User: The target is an RNA-binding protein from Chlamydiia.

Target sequence: MDLCIGSLPKELNHAELKKLVETHAQVLNAKIICQEGVSRGFGFITVSDDDAQLVIHRLHGQMLGENKLCVKKAHSKRNLPRQVYISKKWREKALEKV

Starting binder: SPRLRRINRMQRKIAEQFNEMFDMLYNKFGDILSDKELDEIEDYLYMLLIYMYMLVEEGQEEKAERKTKEIMAFARRKVQ

Computed backbone of the complex, before any changes:
């Protein structure tokens, strides 16, 4: 299960994020979202489905320095409305490639 | 519930702006970039949208709107 973690310190790296979560659960993957090498202050963690609620309970609302962490289940790409994601122009171009 | 309806309305408004961003980028770069490069841009925009959805669910709607506007401005610069 993927979790979204927000309000991360900009200096926090992948290894530090993984270590933070590993005190509570095995981390299968950890990713900080960056633009041009600079952290955008959020990321994603993969944990087992069984561990997800414990990780949220332990970390959501916790202070990391002056940052109050926000941790929730990440929406999957398949759970977002397809109609909102695909515009008329994009759909027309996709059909042309077939 | 009224709160869930407000969340859904706000998330839809933000997602429509992301759809506009994807349209602008695809219209400019769809015949220039490889399918792999286009998929990478799509995945990046999806990750940003997932974060905006989380901010709205947390009651941080103004932060989500501000960040959406910043991302839109970045996308507009890329197509110029």
């Amino acid at each position: 299960m993927d979790l979204c973690i927000g309000s991360l310190p900009k200096e926090l790296n992948h290894a530090e994020l993984k270590k933070l979560v590993e005190t509570h659960a095995q981390v299968l993957n950890a990713k900080i979202i960056c633009q041009e090498g600079v952290s955008r202050g959020f990321g994603f963690i993969t944990v087992s489905d069984d561990d997800a609620q414990l990780v949220i309970h332990r970390l959501h609302g916790q202070m990391l320095g002056e940052n109050k962490l926000c941790v929730k289940k990440a929406h999957s790409k398949r759970n977002l409305p397809r109609q909102v994601y695909i515009s008329k122009k994009w759909r027309e171009k996709a059909l042309e490639k077939v | 519930s009224p709160r869930l309806r407000r969340i859904n309305r706000m998330q839809r408004k933000i997602a429509e702006q992301f759809n506009e961003m994807f349209d602008m980028l695809y219209n400019k770069f769809g015949d220039i970039l490889s399918d792999k490069e286009l998929d990478e841009i799509e995945d990046y925009l999806y990750m940003l949208l997932i974060y905006m959805y989380m901010l709205v669910e947390e009651g941080q709607e103004e932060k989500a709107e501000r960040k959406t506007k910043e991302i839109m401005a970045f996308a507009r610069r890329k197509v110029q």

Reply: All structures and binding outcomes here are computed, not measured.

User: Does the binder bind better with glutamate in place of its Ala15, methionine in place of Tyr26, and lysines in place of Asp43 and Met47?

Reply: No, it is predicted to be far worse, with no reliable pose. Asp43 pairs with target Lys77 and Met47 touches target Lys31, so the new lysines may be repelled, though no replacement is isolated.

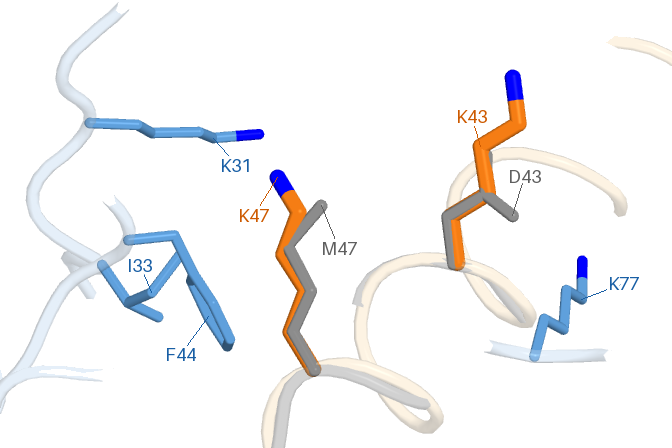
Lysines replacing Met47 and Asp43, overlaid on the earlier pose near target Lys31 and Lys77, with old side chains gray, new ones orange and target residues blue. These views use one predicted model apiece and draw its polar contacts as dashes; some don't hold up in repeat predictions, and the text doesn't count them.

User: How does phenylalanine in place of Tyr26 stack up against the running best?

Reply: Far behind in predicted binding, with placement uncertain. Tyr26, in helix 1, rests against target Trp90 and Lys93, which doesn't explain why its hydroxyl matters here.

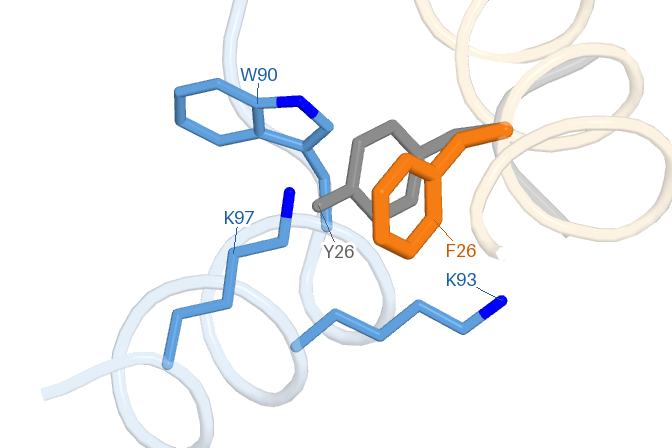
Phe26 overlaid on the earlier pose near target Trp90 and Lys93.

User: Can I order leucine in place of Tyr53 without losing binding?

Reply: No, predicted binding drops sharply and no clear pose emerges. Tyr53, in helix 2, lies against target His75 and Leu80; leucine probably covers too little of them.

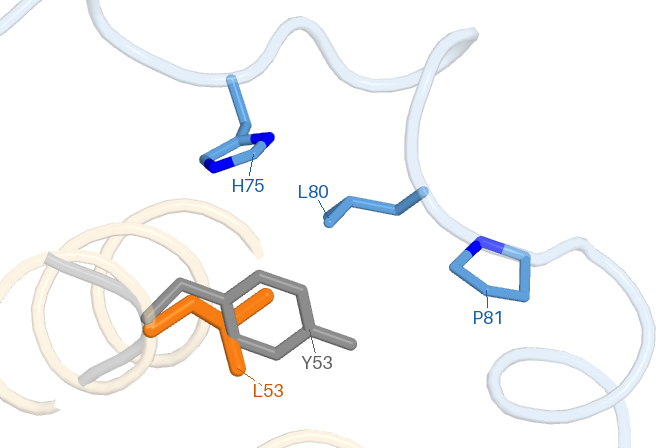
Leu53 overlaid on the earlier pose near target His75 and Leu80.

User: Is binding better with serine in place of Asp43?

Reply: No, far worse in the prediction, which finds no dependable pose. Short, neutral serine cannot keep the salt bridge to target Lys77, a likely anchor.

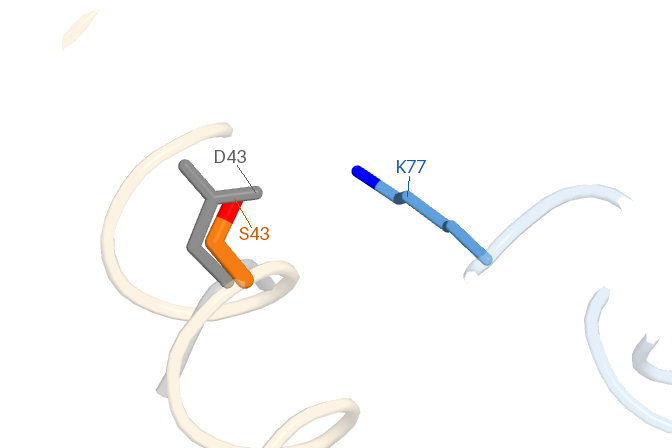
Ser43 overlaid on the earlier pose near target Lys77.

User: How does a variant with histidine in place of Arg12, leucine in place of Phe22, valine in place of Leu48 and tyrosine in place of Phe74 compare?

Reply: Far behind in modelled binding, and its position is unresolved. Of the original residues, only Leu48 makes firm contact, with target Arg40 and Phe42. Valine may fall short, but any replacement could be responsible.

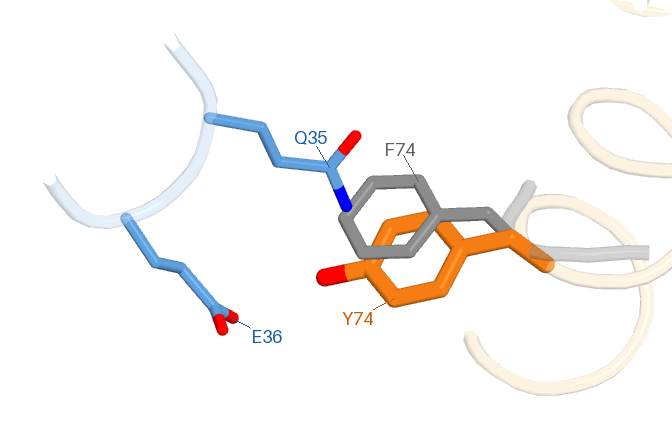
Tyr74 overlaid on the earlier pose near target Gln35 and Glu36.

User: Can I safely order tyrosine in place of Phe22?

Reply: No, expect much weaker binding, with no trustworthy pose. Phe22 has no lasting target contact, so the contacts offer no explanation.

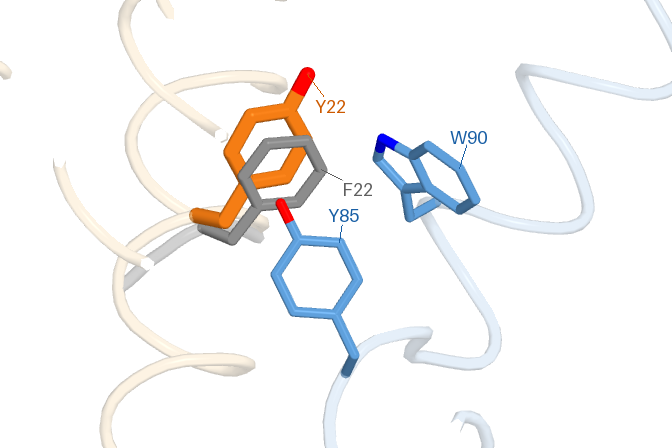
Tyr22 overlaid on the earlier pose near target Tyr85 and Trp90.

User: Does phenylalanine in place of Met47 improve binding?

Reply: No, the prediction is far worse and the docking uncertain. Flexible Met47 fits against target Lys31, Ile33 and Phe44, where a rigid ring may be awkward.

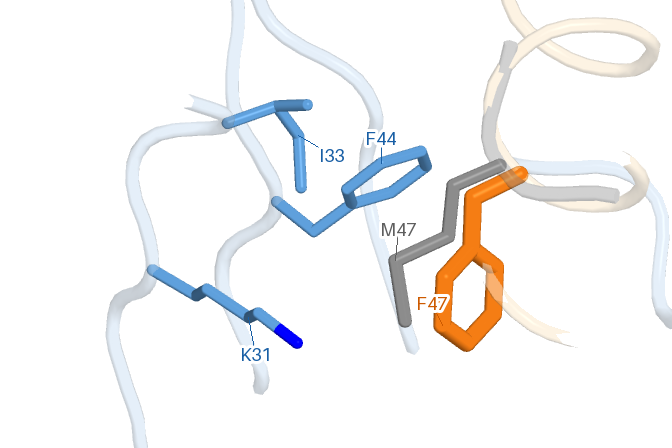
Phe47 overlaid on the earlier pose near target Lys31, Ile33 and Phe44.

User: Where does a variant land with methionine in place of Phe22, aspartate in place of Met47, glutamate in place of Tyr51 and phenylalanine in place of Met54?

Reply: Far behind in predicted binding, without a settled pose. Tyr51 covers target Gly6 and Phe42, and Met54 covers target Cys4, Cys70 and Lys72. Disturbing this largely nonpolar patch may be costly, but the replacements can't be separated.

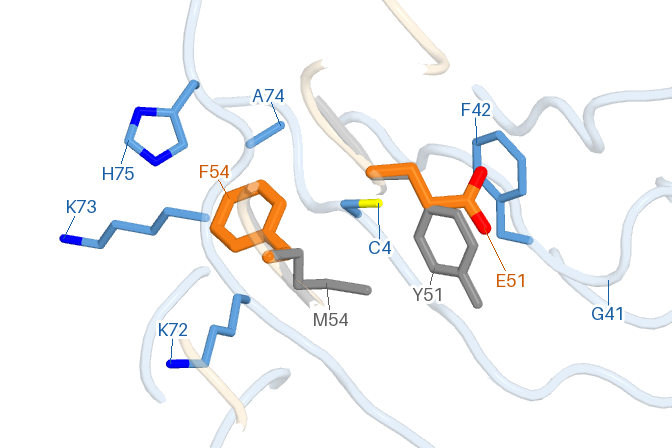
Phe54 and Glu51 overlaid on the earlier pose near target Cys4, Phe42 and Lys72.

User: Can I order glutamate in place of Met47 without losing binding?

Reply: Yes, binding is predicted to improve, making this the running best. Glu47 keeps methionine's packing on target Ile33 and Phe44 and adds a salt bridge to Lys31, so it seems to offer both reach and complementary charge. Binder Tyr44 also gains a hydrogen bond to target Gln35.

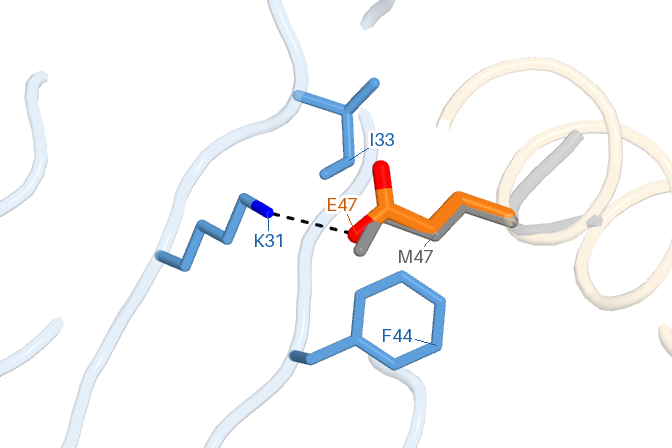
Glu47 with target Lys31, Ile33 and Phe44.

User: Is binding better with glutamate in place of Asp23?

Reply: Yes, better in the prediction, and it carries forward. Asp23, in helix 1, has no stable contact, whereas Glu23 pairs with target Lys89. The extra carbon probably brings the charge within range.

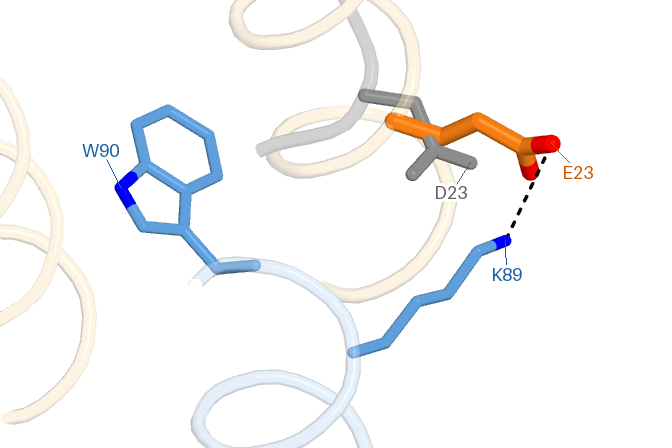
Glu23 with target Lys89 and Trp90.

User: How does phenylalanine in place of Tyr46 stack up?

Reply: Far behind in predicted binding, with no convincing pose. Tyr46 packs against target Lys77, Leu80 and Gln83 and hydrogen-bonds to the Gln83 backbone. Phenylalanine lacks the hydroxyl, which may help hold this target loop.

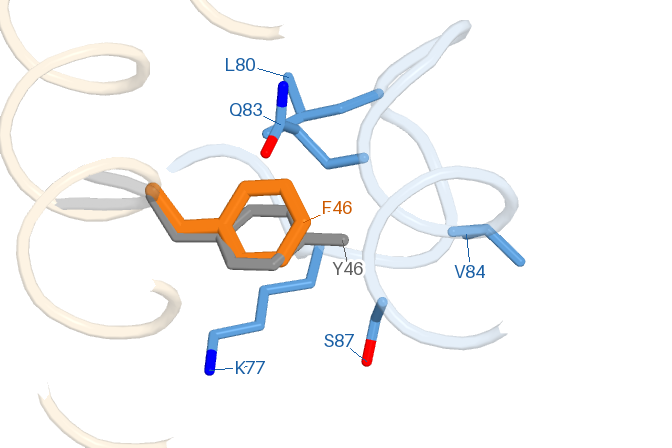
Phe46 overlaid on the earlier pose near target Lys77, Leu80 and Gln83.

User: Is glutamate in place of Leu48 safe to order?

Reply: Yes, predicted binding improves, and it joins the running best. Like leucine, Glu48 touches target Phe42, but it also forms a salt bridge with Arg40. That plausibly outweighs binder Tyr26 and Leu38 losing contact with target Trp90.

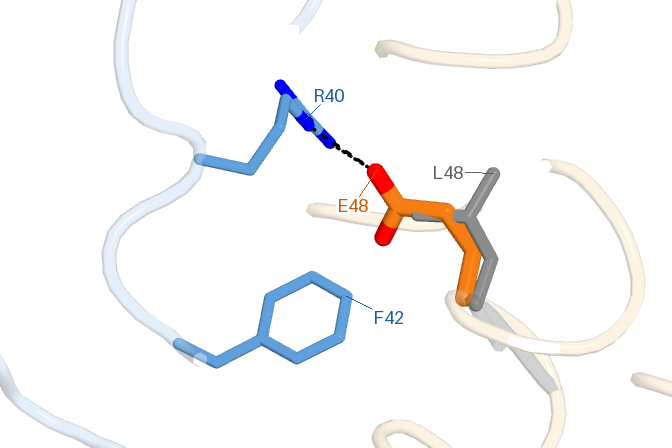
Glu48 with target Arg40 and Phe42.

User: Does phenylalanine in place of Tyr26 improve binding in this background?

Reply: No, predicted binding is about the same, so it isn't kept. Tyr26 now only grazes target Lys88; Phe26 packs against it, while binder Glu42 loses target Tyr85. Evidently this replacement's cost depends on its surroundings.

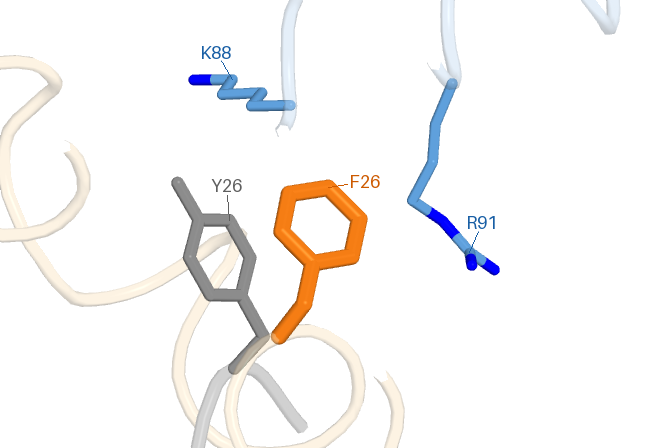
Phe26 with target Lys88 and Arg91.

User: How does phenylalanine in place of Tyr26 fare together with glutamine in place of Asp39, glutamate in place of Lys67 and tyrosine in place of Phe74?

Reply: Ahead in predicted binding, and all are kept. The pose shifts, bringing Phe26 onto target Ile86 and Trp90. In helix 3, Glu67 pairs with target Arg40, which lysine merely brushed and may have repelled. Tyr74 retains packing on target Gln35 and Glu36 and adds a hydrogen bond to Glu36. Position 39 has no steady contact either way. No single replacement can take the credit.

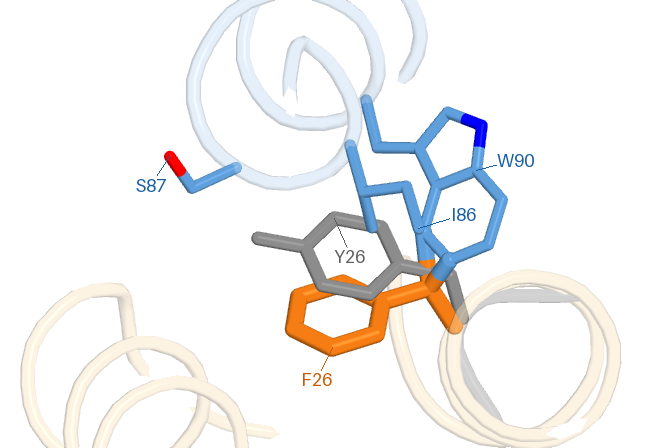
Phe26 with target Ile86, Ser87 and Trp90, the old binder overlaid on the new pose.

User: Can I now order leucine in place of Tyr53 without losing binding?

Reply: No, binding likely drops. Tyr53 spans target His75, Leu80 and Pro81, while leucine keeps only His75, again suggesting that the broad ring matters. Hydrogen bonds to target Gln83 and Ser87 disappear too.

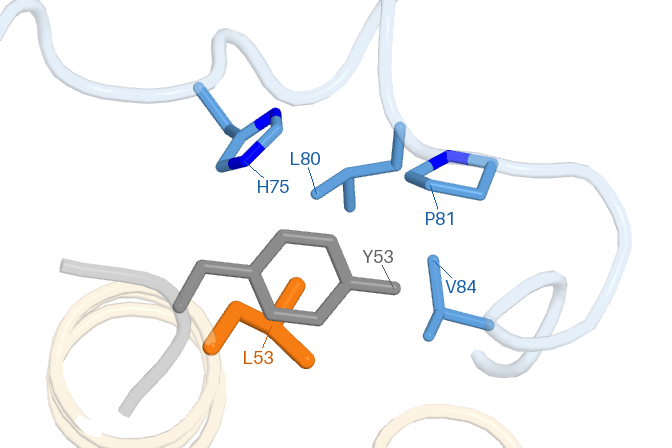
Leu53 with target His75, Leu80 and Pro81.

User: Is binding better with asparagine in place of Arg12?

Reply: No, about the same is predicted, so Arg12 stays. It has no regular contact and asparagine only skims target Pro81, suggesting a peripheral position.

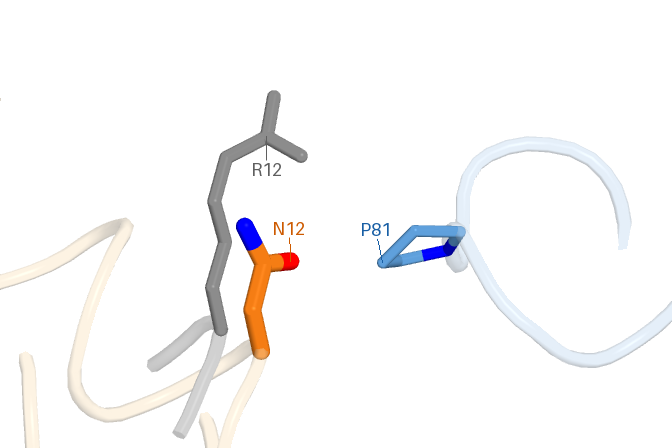
Asn12 with target Pro81.

User: How does glutamine in place of Leu4 compare?

Reply: Roughly level in modelled binding, and not adopted. Neither side chain engages the target. Some contacts with target Gln83 and Ser87 vanish elsewhere, without evident cost.

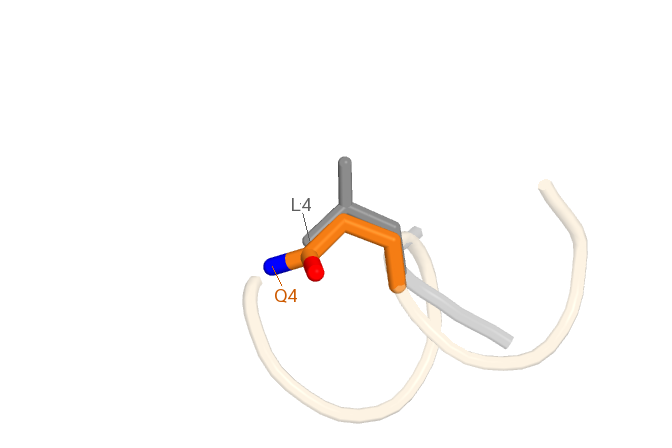
Gln4, with no target residue close enough to draw.

User: Can I safely order leucine in place of Ile71?

Reply: Yes, binding should hold steady in the prediction, though the running best keeps Ile71. This helix 3 position trades a glancing contact with target Arg40 for one with Gln35. Binder Tyr46 loses its hydrogen bond to target Gln83, so that bond alone seems dispensable here.

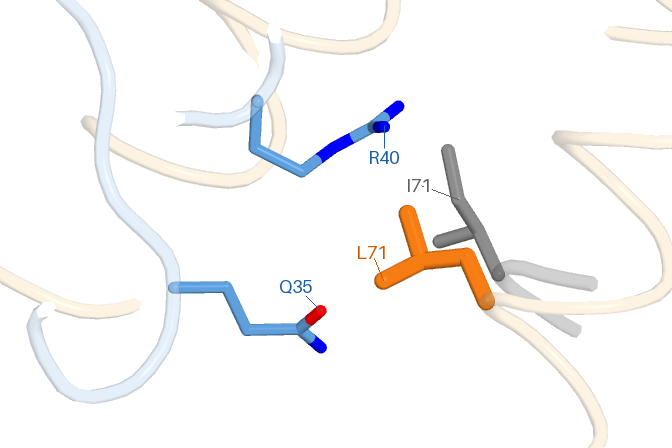
Leu71 with target Gln35 and Arg40.

User: Does phenylalanine in place of Met54 improve binding?

Reply: No, it is predicted to be worse. It keeps methionine's contacts with target Cys4, Cys70 and Lys72 and adds Gly6. The contacts don't explain the drop, though a stiff ring may fit less comfortably.

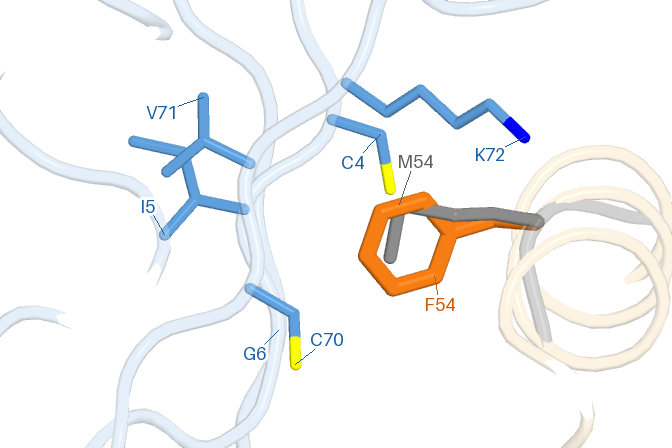
Phe54 with target Cys4, Gly6, Cys70 and Lys72.

User: Which design is best overall, and what does this target want?

Reply: The best carries Glu23, Phe26, Gln39, Glu47, Glu48, Glu67 and Tyr74, and is predicted to bind far better than the start.

Final binder: SPRLRRINRMQRKIAEQFNEMFEMLFNKFGDILSDKELQEIEDYLYEELIYMYMLVEEGQEEKAERETKEIMAYARRKVQ

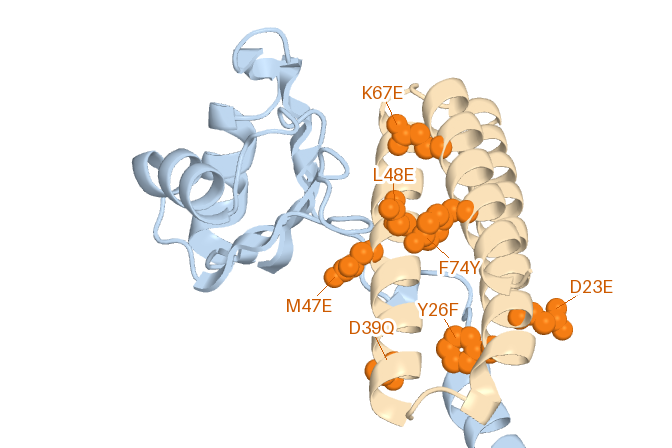
The final complex, target pale blue and binder pale orange, with changed side chains as orange spheres.

The predictions favor an interface centered on binder helix 2, with acids facing the target's basic residues: Asp43 for Lys77, Glu47 for Lys31, and Glu48 for Arg40, which Glu67 also reaches. At 47 and 48, glutamate supplies charge while preserving packing. Glu23 helps when introduced, although its salt bridge is absent from the final pose.

Between the charges, they favor binder Tyr46 and Tyr53 on the target loop around Leu80, and flexible Met54 over the target's cysteines. Binder Ile50 and Tyr51 cover target Phe44 and Phe42, though neither is tested alone. At the edges, binder Phe26 meets target Trp90 and Tyr74 meets target Glu36, both favored only in combination.

The changes to avoid, by these predictions, are removing the charge at binder position 43, shrinking Tyr53 to leucine, dropping Tyr46's hydroxyl, and putting phenylalanine at 47 or 54. Tyrosine at 22 is also disfavored in the starting design, while positions 4, 12 and 71 tolerate the replacements tried.